The starting design is a 93-residue minibinder that lays two helices against a MerR family transcriptional regulator from Pedobacter, or possibly one domain of that protein.

Target sequence: METEHLVPLEIFCLYNEVEISFIYRLHEFGIVNVFKIAQQDYLLKDELADLEKMIRLHQELEINLEGLHAIKGLLEQIAILKIELKMPITAIFPDLILHN

Starting binder sequence: NLAKKIKEKKAYNKRLADEWIRLENKYLKKRDKIEEKAGGNPDPEDEEKLQAIAKEQEKNKKKYRKLIKEGNKELRKLKKAYKKEKKKKGKGK

The two are predicted to dock like this:
């Protein structure tokens, strides 16, 4: 079983000095996933880097939840564009085979 | 100097958090094996094992919570001293 992908919410909040209630609000906005196992809450390890960025944006720049949700959407668009830039050019532009 | 001490103390707190995460994942694996075997109908022996795991989880939570809180306090002191040093430098000229 791949439980190594889970980080206890309490540990994350304690280390980052962030209120657990803030993480629940982010979850309600669809910004981060929170999983309950045996009556305890967990975060996905793969989401922590983006979550830590959003916590810093909120704490240091006072960006509200609506702003964080917009930022998450932009970050997802950037990730998609990076994948598209790595695709072979003939997969993106099938008409690019020009002159022989 | 203070910036280096802050960086080192943050790294120490990170290692504590990572060890706590590793232990929690270890107990989640043990719990999952017991529940998978039981198929939703744990017998009294299985329930005893789950309770023993929960006691170990709570013991580790108390230990690492205390250690990380102590490290957070030290970090706050170092950061406060660092800000004082920066302000004194800027005003003393």

The binder's first helix runs from target Tyr15, past Leu14, Ile11 and Pro8, to the target's N-terminus. Its second helix lies over target Leu14, with Arg65 and Arg76 forming salt bridges to target Glu10 and Glu17. All structures and outcomes here are computed predictions, not measurements.

Each trial mutates the best design so far, and only improvements are carried forward. Residues belong to the binder unless marked as the target's.

## Trial 1: Glu24Asn/Lys61Arg

Glu24 rests against target Pro8 and Tyr42 and hydrogen-bonds to the tyrosine, while Lys61 grazes target Glu10 and Gln40. Under Glu24Asn/Lys61Arg, predicted affinity hardly moves. Asn24 keeps the proline contact and the hydrogen bond, and Arg61 gains a salt bridge to target Glu10. The charge at position 24 appears dispensable, although the two effects could cancel.

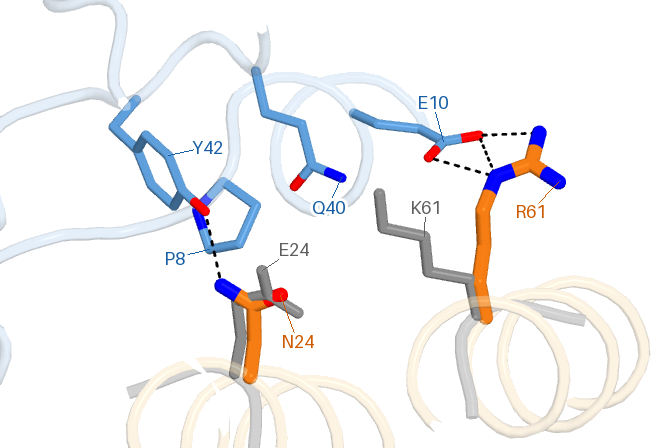
Glu24Asn/Lys61Arg near target Pro8, Glu10, Gln40 and Tyr42, with old side chains gray, new ones orange and target residues blue. Dashes in these pictures mark polar contacts in a single prediction; the text follows the consensus of the predictions, so the two can differ.

## Trial 2: Lys10Glu/Lys29Asp/Arg31Ile

Lys29 forms a salt bridge with target Glu4, and Lys10 and Arg31 brush target Tyr15 and Ala38, respectively. Where these three mutations are made, modelled affinity slips. Ile31 settles against target Ala38, but the salt bridge disappears, and Asn13, Lys14 and Ala17 all lose their packing on target Tyr15. Either loss could contribute.

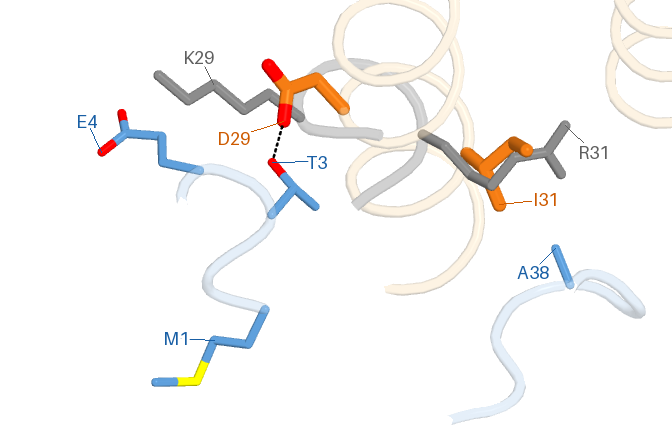
Lys29Asp and Arg31Ile with target Met1, Thr3, Glu4 and Ala38.

## Trial 3: Ile21Met/Lys61Arg/Asn72Phe

Ile21 covers target Val7 and Ile11, Lys61 is peripheral, and Asn72 hydrogen-bonds to the backbone of target Leu14. The triple mutation seems to diminish predicted affinity. The variant has no reliable modelled placement, so its contacts cannot explain the result, though phenylalanine could not make the asparagine's hydrogen bond.

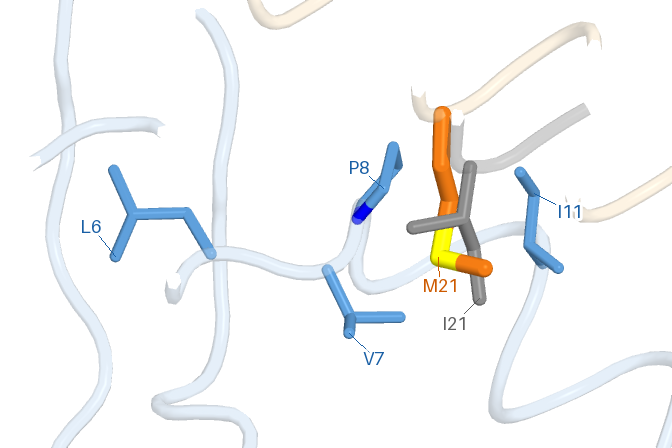
Ile21Met with target Leu6, Val7, Pro8 and Ile11.

## Trial 4: Leu28Val/Arg31Ala

Leu28 lies against target Thr3 and Tyr42, and Arg31 just reaches target Ala38. Under Leu28Val/Arg31Ala, computed affinity stays about level. Both shorter side chains largely withdraw from the target, while Asn25 picks up contact with target Thr3. This end of the helix apparently tolerates less bulk.

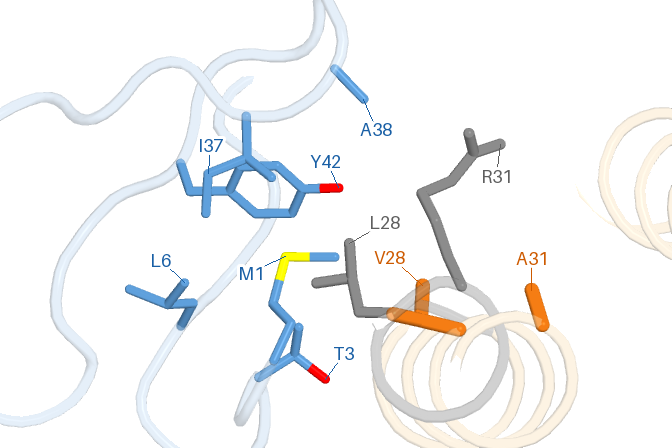
Leu28Val/Arg31Ala with target Met1, Thr3, Ala38 and Tyr42.

## Trial 5: Lys10Glu/Lys14Val

Lys14 leans on target Tyr15, which Lys10 only skims. Where Lys10Glu/Lys14Val is made, expected affinity falls. Val14 still touches the ring, but Glu10 makes no lasting contact and Ala17 loses its own. Both variants carrying Lys10Glu disturb this patch, which casts suspicion on that mutation without isolating it.

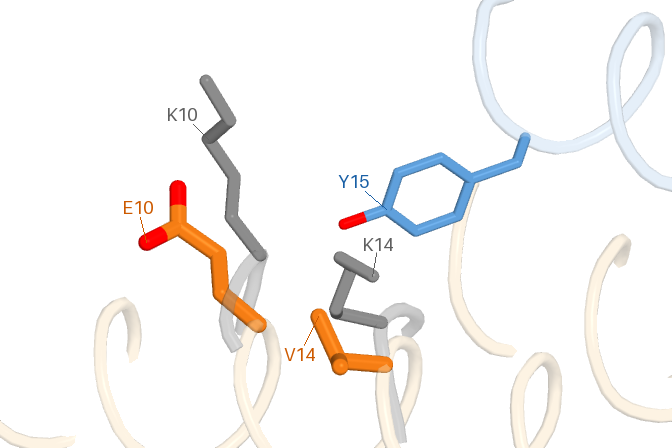
Lys14Val and Lys10Glu beside target Tyr15.

## Trial 6: Asn72Lys

Asn72 bonds to the backbone of target Leu14 and touches target Glu17. Asn72Lys seems to leave predicted affinity intact. The lysine bonds instead to the backbone of target Tyr15 and stays against target Glu17, suggesting that one hydrogen-bond donor can stand in for another here.

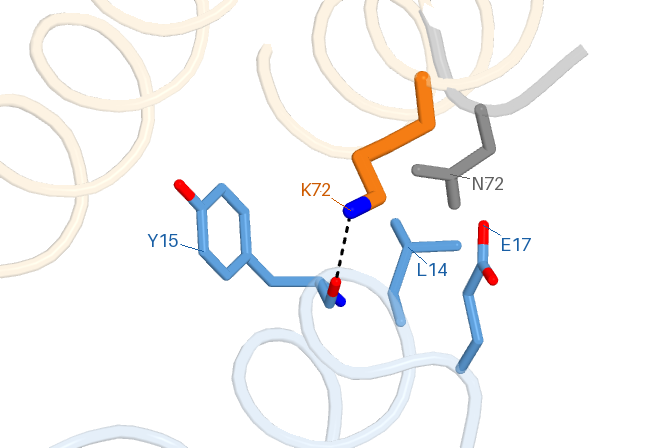
Asn72Lys with target Leu14, Tyr15 and Glu17.

## Trial 7: Ile21Phe/Leu28Met

Ile21 sits on target Val7 and Ile11, and Leu28 on target Thr3 and Tyr42. Under Ile21Phe/Leu28Met, predicted affinity moves downward. Met28 keeps the leucine's partners, whereas Phe21 leaves target Ile11 and spreads over target Leu6, Val7 and Pro8. A flat ring may fit this spot less well than a compact branched chain, though either mutation could be responsible.

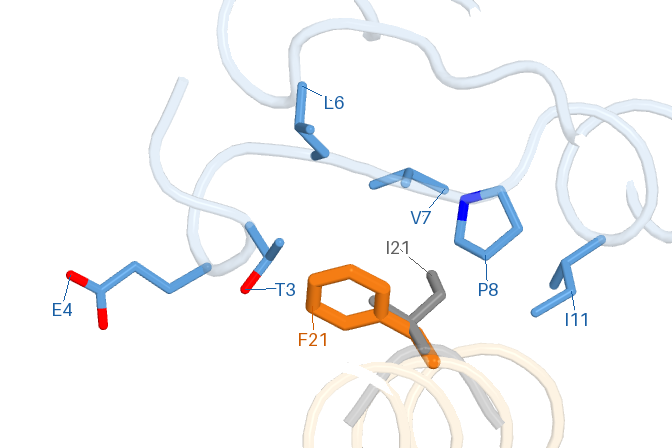
Ile21Phe with target Leu6, Val7, Pro8 and Ile11.

## Trial 8: Arg31Met

Arg31 has only a glancing contact with target Ala38. Where Arg31Met is made, modelled affinity is preserved. Met31 finds no consistent partner, so the position probably contributes little. The starting design remains the best design so far.

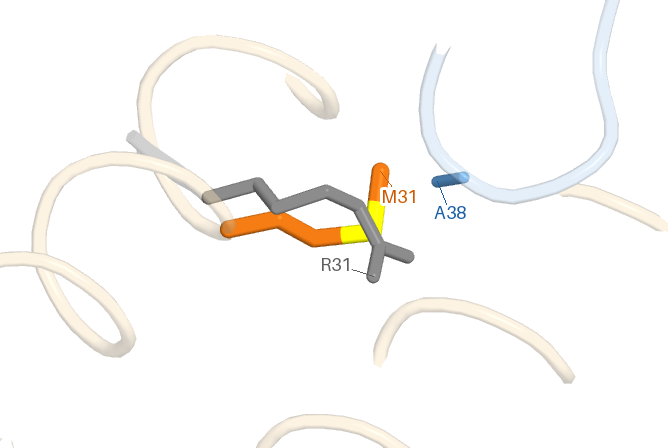
Arg31Met near target Ala38.

## Trial 9: Trp20Val/Leu28Phe

Trp20 spans target Glu10, Ile11 and Leu14, while Leu28 meets target Thr3 and Tyr42. The pair seems to lower computed affinity. Val20 reaches only target Ile11, and Phe28 trades target Tyr42 for Ile37. Losing the broad indole surface is a plausible cause, but the phenylalanine may share the cost.

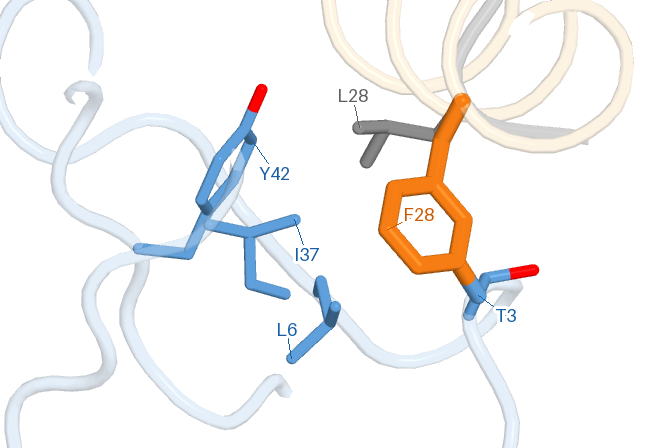
Leu28Phe with target Thr3, Leu6, Ile37 and Tyr42.

## Trial 10: Glu24Ala/Lys69Arg

Glu24 touches target Pro8 and hydrogen-bonds to target Tyr42, and Lys69 rests on target Leu14. Under Glu24Ala/Lys69Arg, predicted affinity moves upward, and both mutations are carried forward. Ala24 keeps only the proline contact, and Arg69 stays on the leucine. Ala17 now meets target Ile11, and Leu28 meets target Ile37. Alanine favors helices and avoids the cost of stripping water from a carboxylate, which may help, but the arginine's share is unknown.

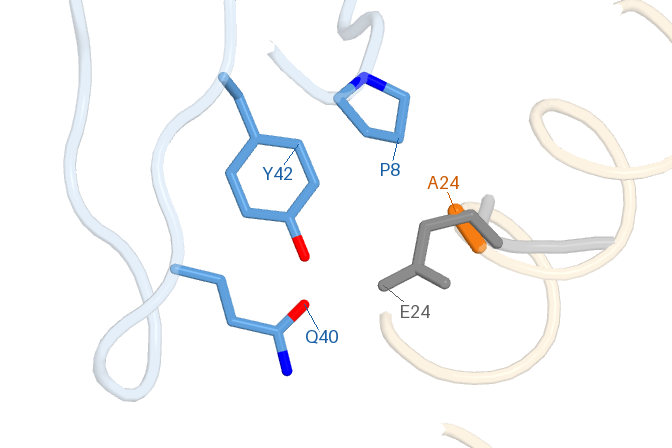
Glu24Ala with target Pro8, Gln40 and Tyr42.

## Trial 11: Lys14Glu/Lys61Tyr

In the best design so far, Lys14 lies against target Tyr15 and Lys61 hydrogen-bonds to target Gln40. Where Lys14Glu/Lys61Tyr is made, expected affinity drops sharply. Glu14 scarcely reaches the ring, and Tyr61 gives up the hydrogen bond and only grazes target Glu10. Removing two positive charges and adding a negative one may also be costly against this acidic surface.

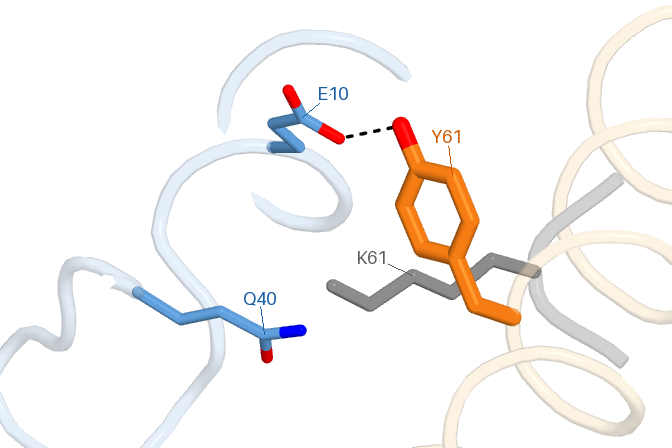
Lys61Tyr with target Glu10 and Gln40.

## Trial 12: Lys61Arg

Lys61, the hydrogen-bond partner of target Gln40, now changes alone. Lys61Arg seems to diminish predicted affinity. The arginine abandons that bond for a salt bridge with target Glu10, as it forms in the neutral first trial. Since Arg65 pairs with that glutamate from the outset, a second arginine may add too little to repay the lost bond.

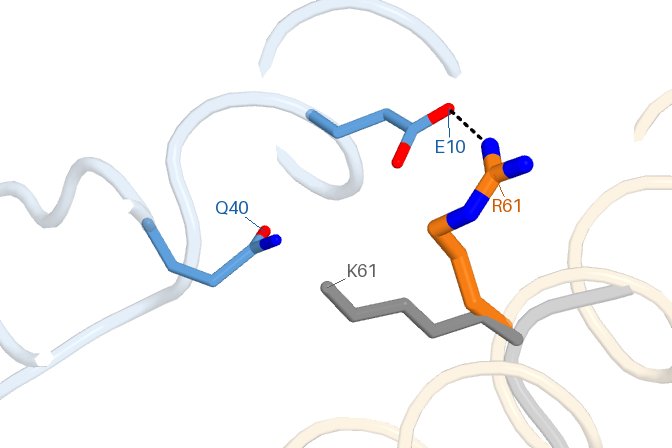
Lys61Arg with target Glu10 and Gln40.

## Trial 13: Lys9Gln/Ile68Leu/Glu70Ala

Ile68 touches target Ile11 and Leu14, while Lys9 and Glu70 make no sustained contact. Under these three mutations, modelled affinity rises, and all are kept. Leu68 lies against target Leu14 and Tyr15, Asn13 regains target Tyr15, and Ile21 takes up target Ile11, although some other contacts lapse. Leucine's different branching may suit this patch. Gln9 and Ala70 stay off the interface but could act through charge or helix stability.

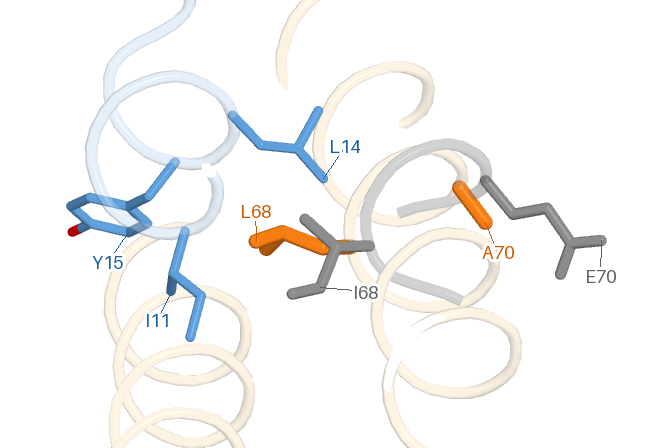
Ile68Leu and Glu70Ala with target Ile11, Leu14 and Tyr15.

## Trial 14: Trp20Lys

Trp20 covers target Glu10, Ile11 and Leu14. Where Trp20Lys is made, predicted affinity falls steeply, and the binder can no longer be placed with confidence. This single mutation suggests that the indole anchors the interface, and that a thin, charged chain cannot replace it even with a target glutamate nearby.

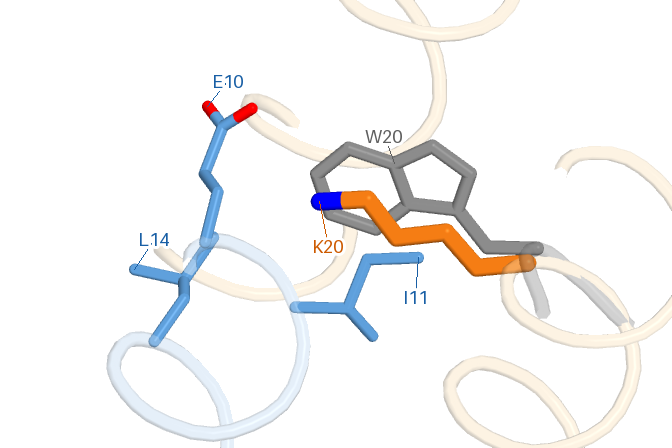
Trp20Lys, laid onto the earlier design's pose, with target Glu10, Ile11 and Leu14.

## Trial 15: Asn25Leu

Asn25 touches target Thr3 and hydrogen-bonds to its backbone. Asn25Leu seems to enhance computed affinity, and it is carried forward. Leu25 gives up the bond and nestles against target Thr3 and Leu6. The asparagine's bonding partner shifts among earlier models, so nonpolar burial probably replaces a loosely held interaction.

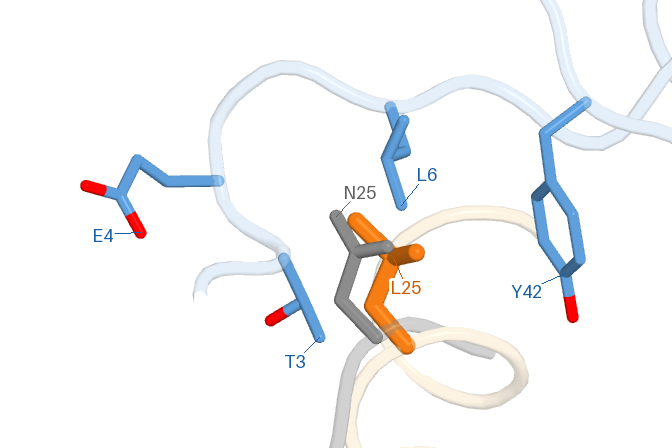
Asn25Leu with target Thr3, Glu4, Leu6 and Tyr42.

## Trial 16: Lys14Arg/Lys29Glu

Lys14 rests on target Tyr15, and Lys29 now only brushes target Thr3. Under Lys14Arg/Lys29Glu, predicted affinity is essentially unchanged, and neither mutation is kept. Both contacts persist. Arginine, like lysine, offers the ring a long, positively charged chain, while position 29 apparently has little left to lose.

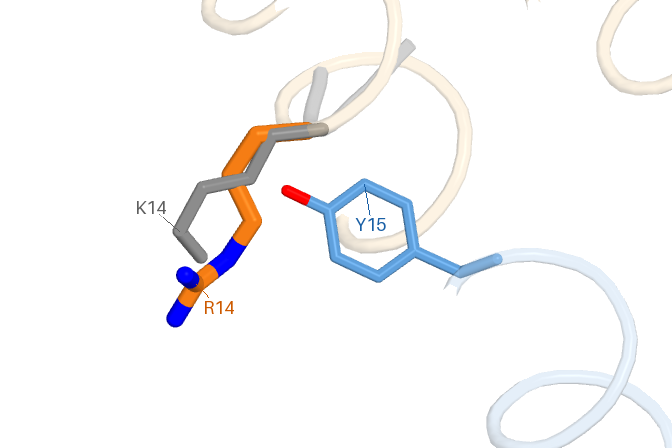
Lys14Arg beside target Tyr15.

## Trial 17: Trp20Gln/Arg76Gln

Trp20 lies across target Glu10, Ile11 and Leu14, and Arg76 forms a salt bridge with target Glu17. Where Trp20Gln/Arg76Gln is made, expected affinity drops heavily. Gln20 touches only target Ile11, and Gln76 reduces the salt bridge to a hydrogen bond. The result fits the other tryptophan replacements, though the lost charge may add to it.

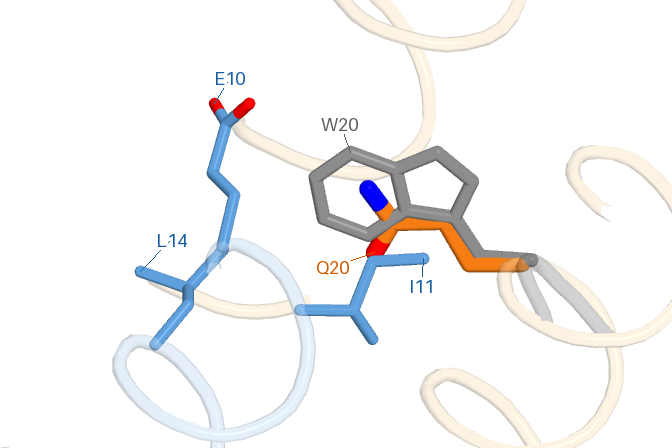
Trp20Gln with target Glu10, Ile11 and Leu14.

## The final design

The best design overall comes from trial 15 and carries Lys9Gln/Glu24Ala/Asn25Leu/Ile68Leu/Lys69Arg/Glu70Ala. Its interface is modelled with confidence, and its predicted affinity is far above that of the starting design.

Final binder sequence: NLAKKIKEQKAYNKRLADEWIRLALKYLKKRDKIEEKAGGNPDPEDEEKLQAIAKEQEKNKKKYRKLLRAGNKELRKLKKAYKKEKKKKGKGK

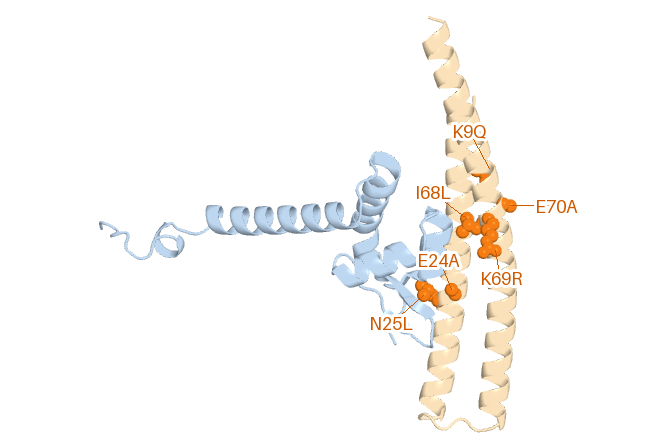
The final complex, with the target pale blue, the binder pale orange and side chains that differ from the start as orange spheres.

## What this target wants

The predictions favor a nonpolar core over target Val7, Pro8, Ile11, Leu14 and Tyr15. Trp20 is its clearest anchor, with a compact branched residue at position 21 beside it and leucine at position 25 extending the cover to target Thr3 and Leu6. Ala24, Leu68 and Arg69 are favored too, though each arrives with other mutations.

Around the core, the predictions favor lysine or arginine at position 14 against target Tyr15, lysine at 61, and a hydrogen-bond donor at 72. The best design also retains Arg65 and Arg76 opposite target Glu10 and Glu17. Position 31 is permissive, and position 28 tolerates a smaller side chain.

The firmest things to avoid are replacing Trp20 with a smaller or polar residue and exchanging Lys61 for arginine to gain a salt bridge. Glutamate at positions 10 or 14 and phenylalanine at 21, 28 or 72 also appear only in variants with weaker predicted binding, although none is tested alone.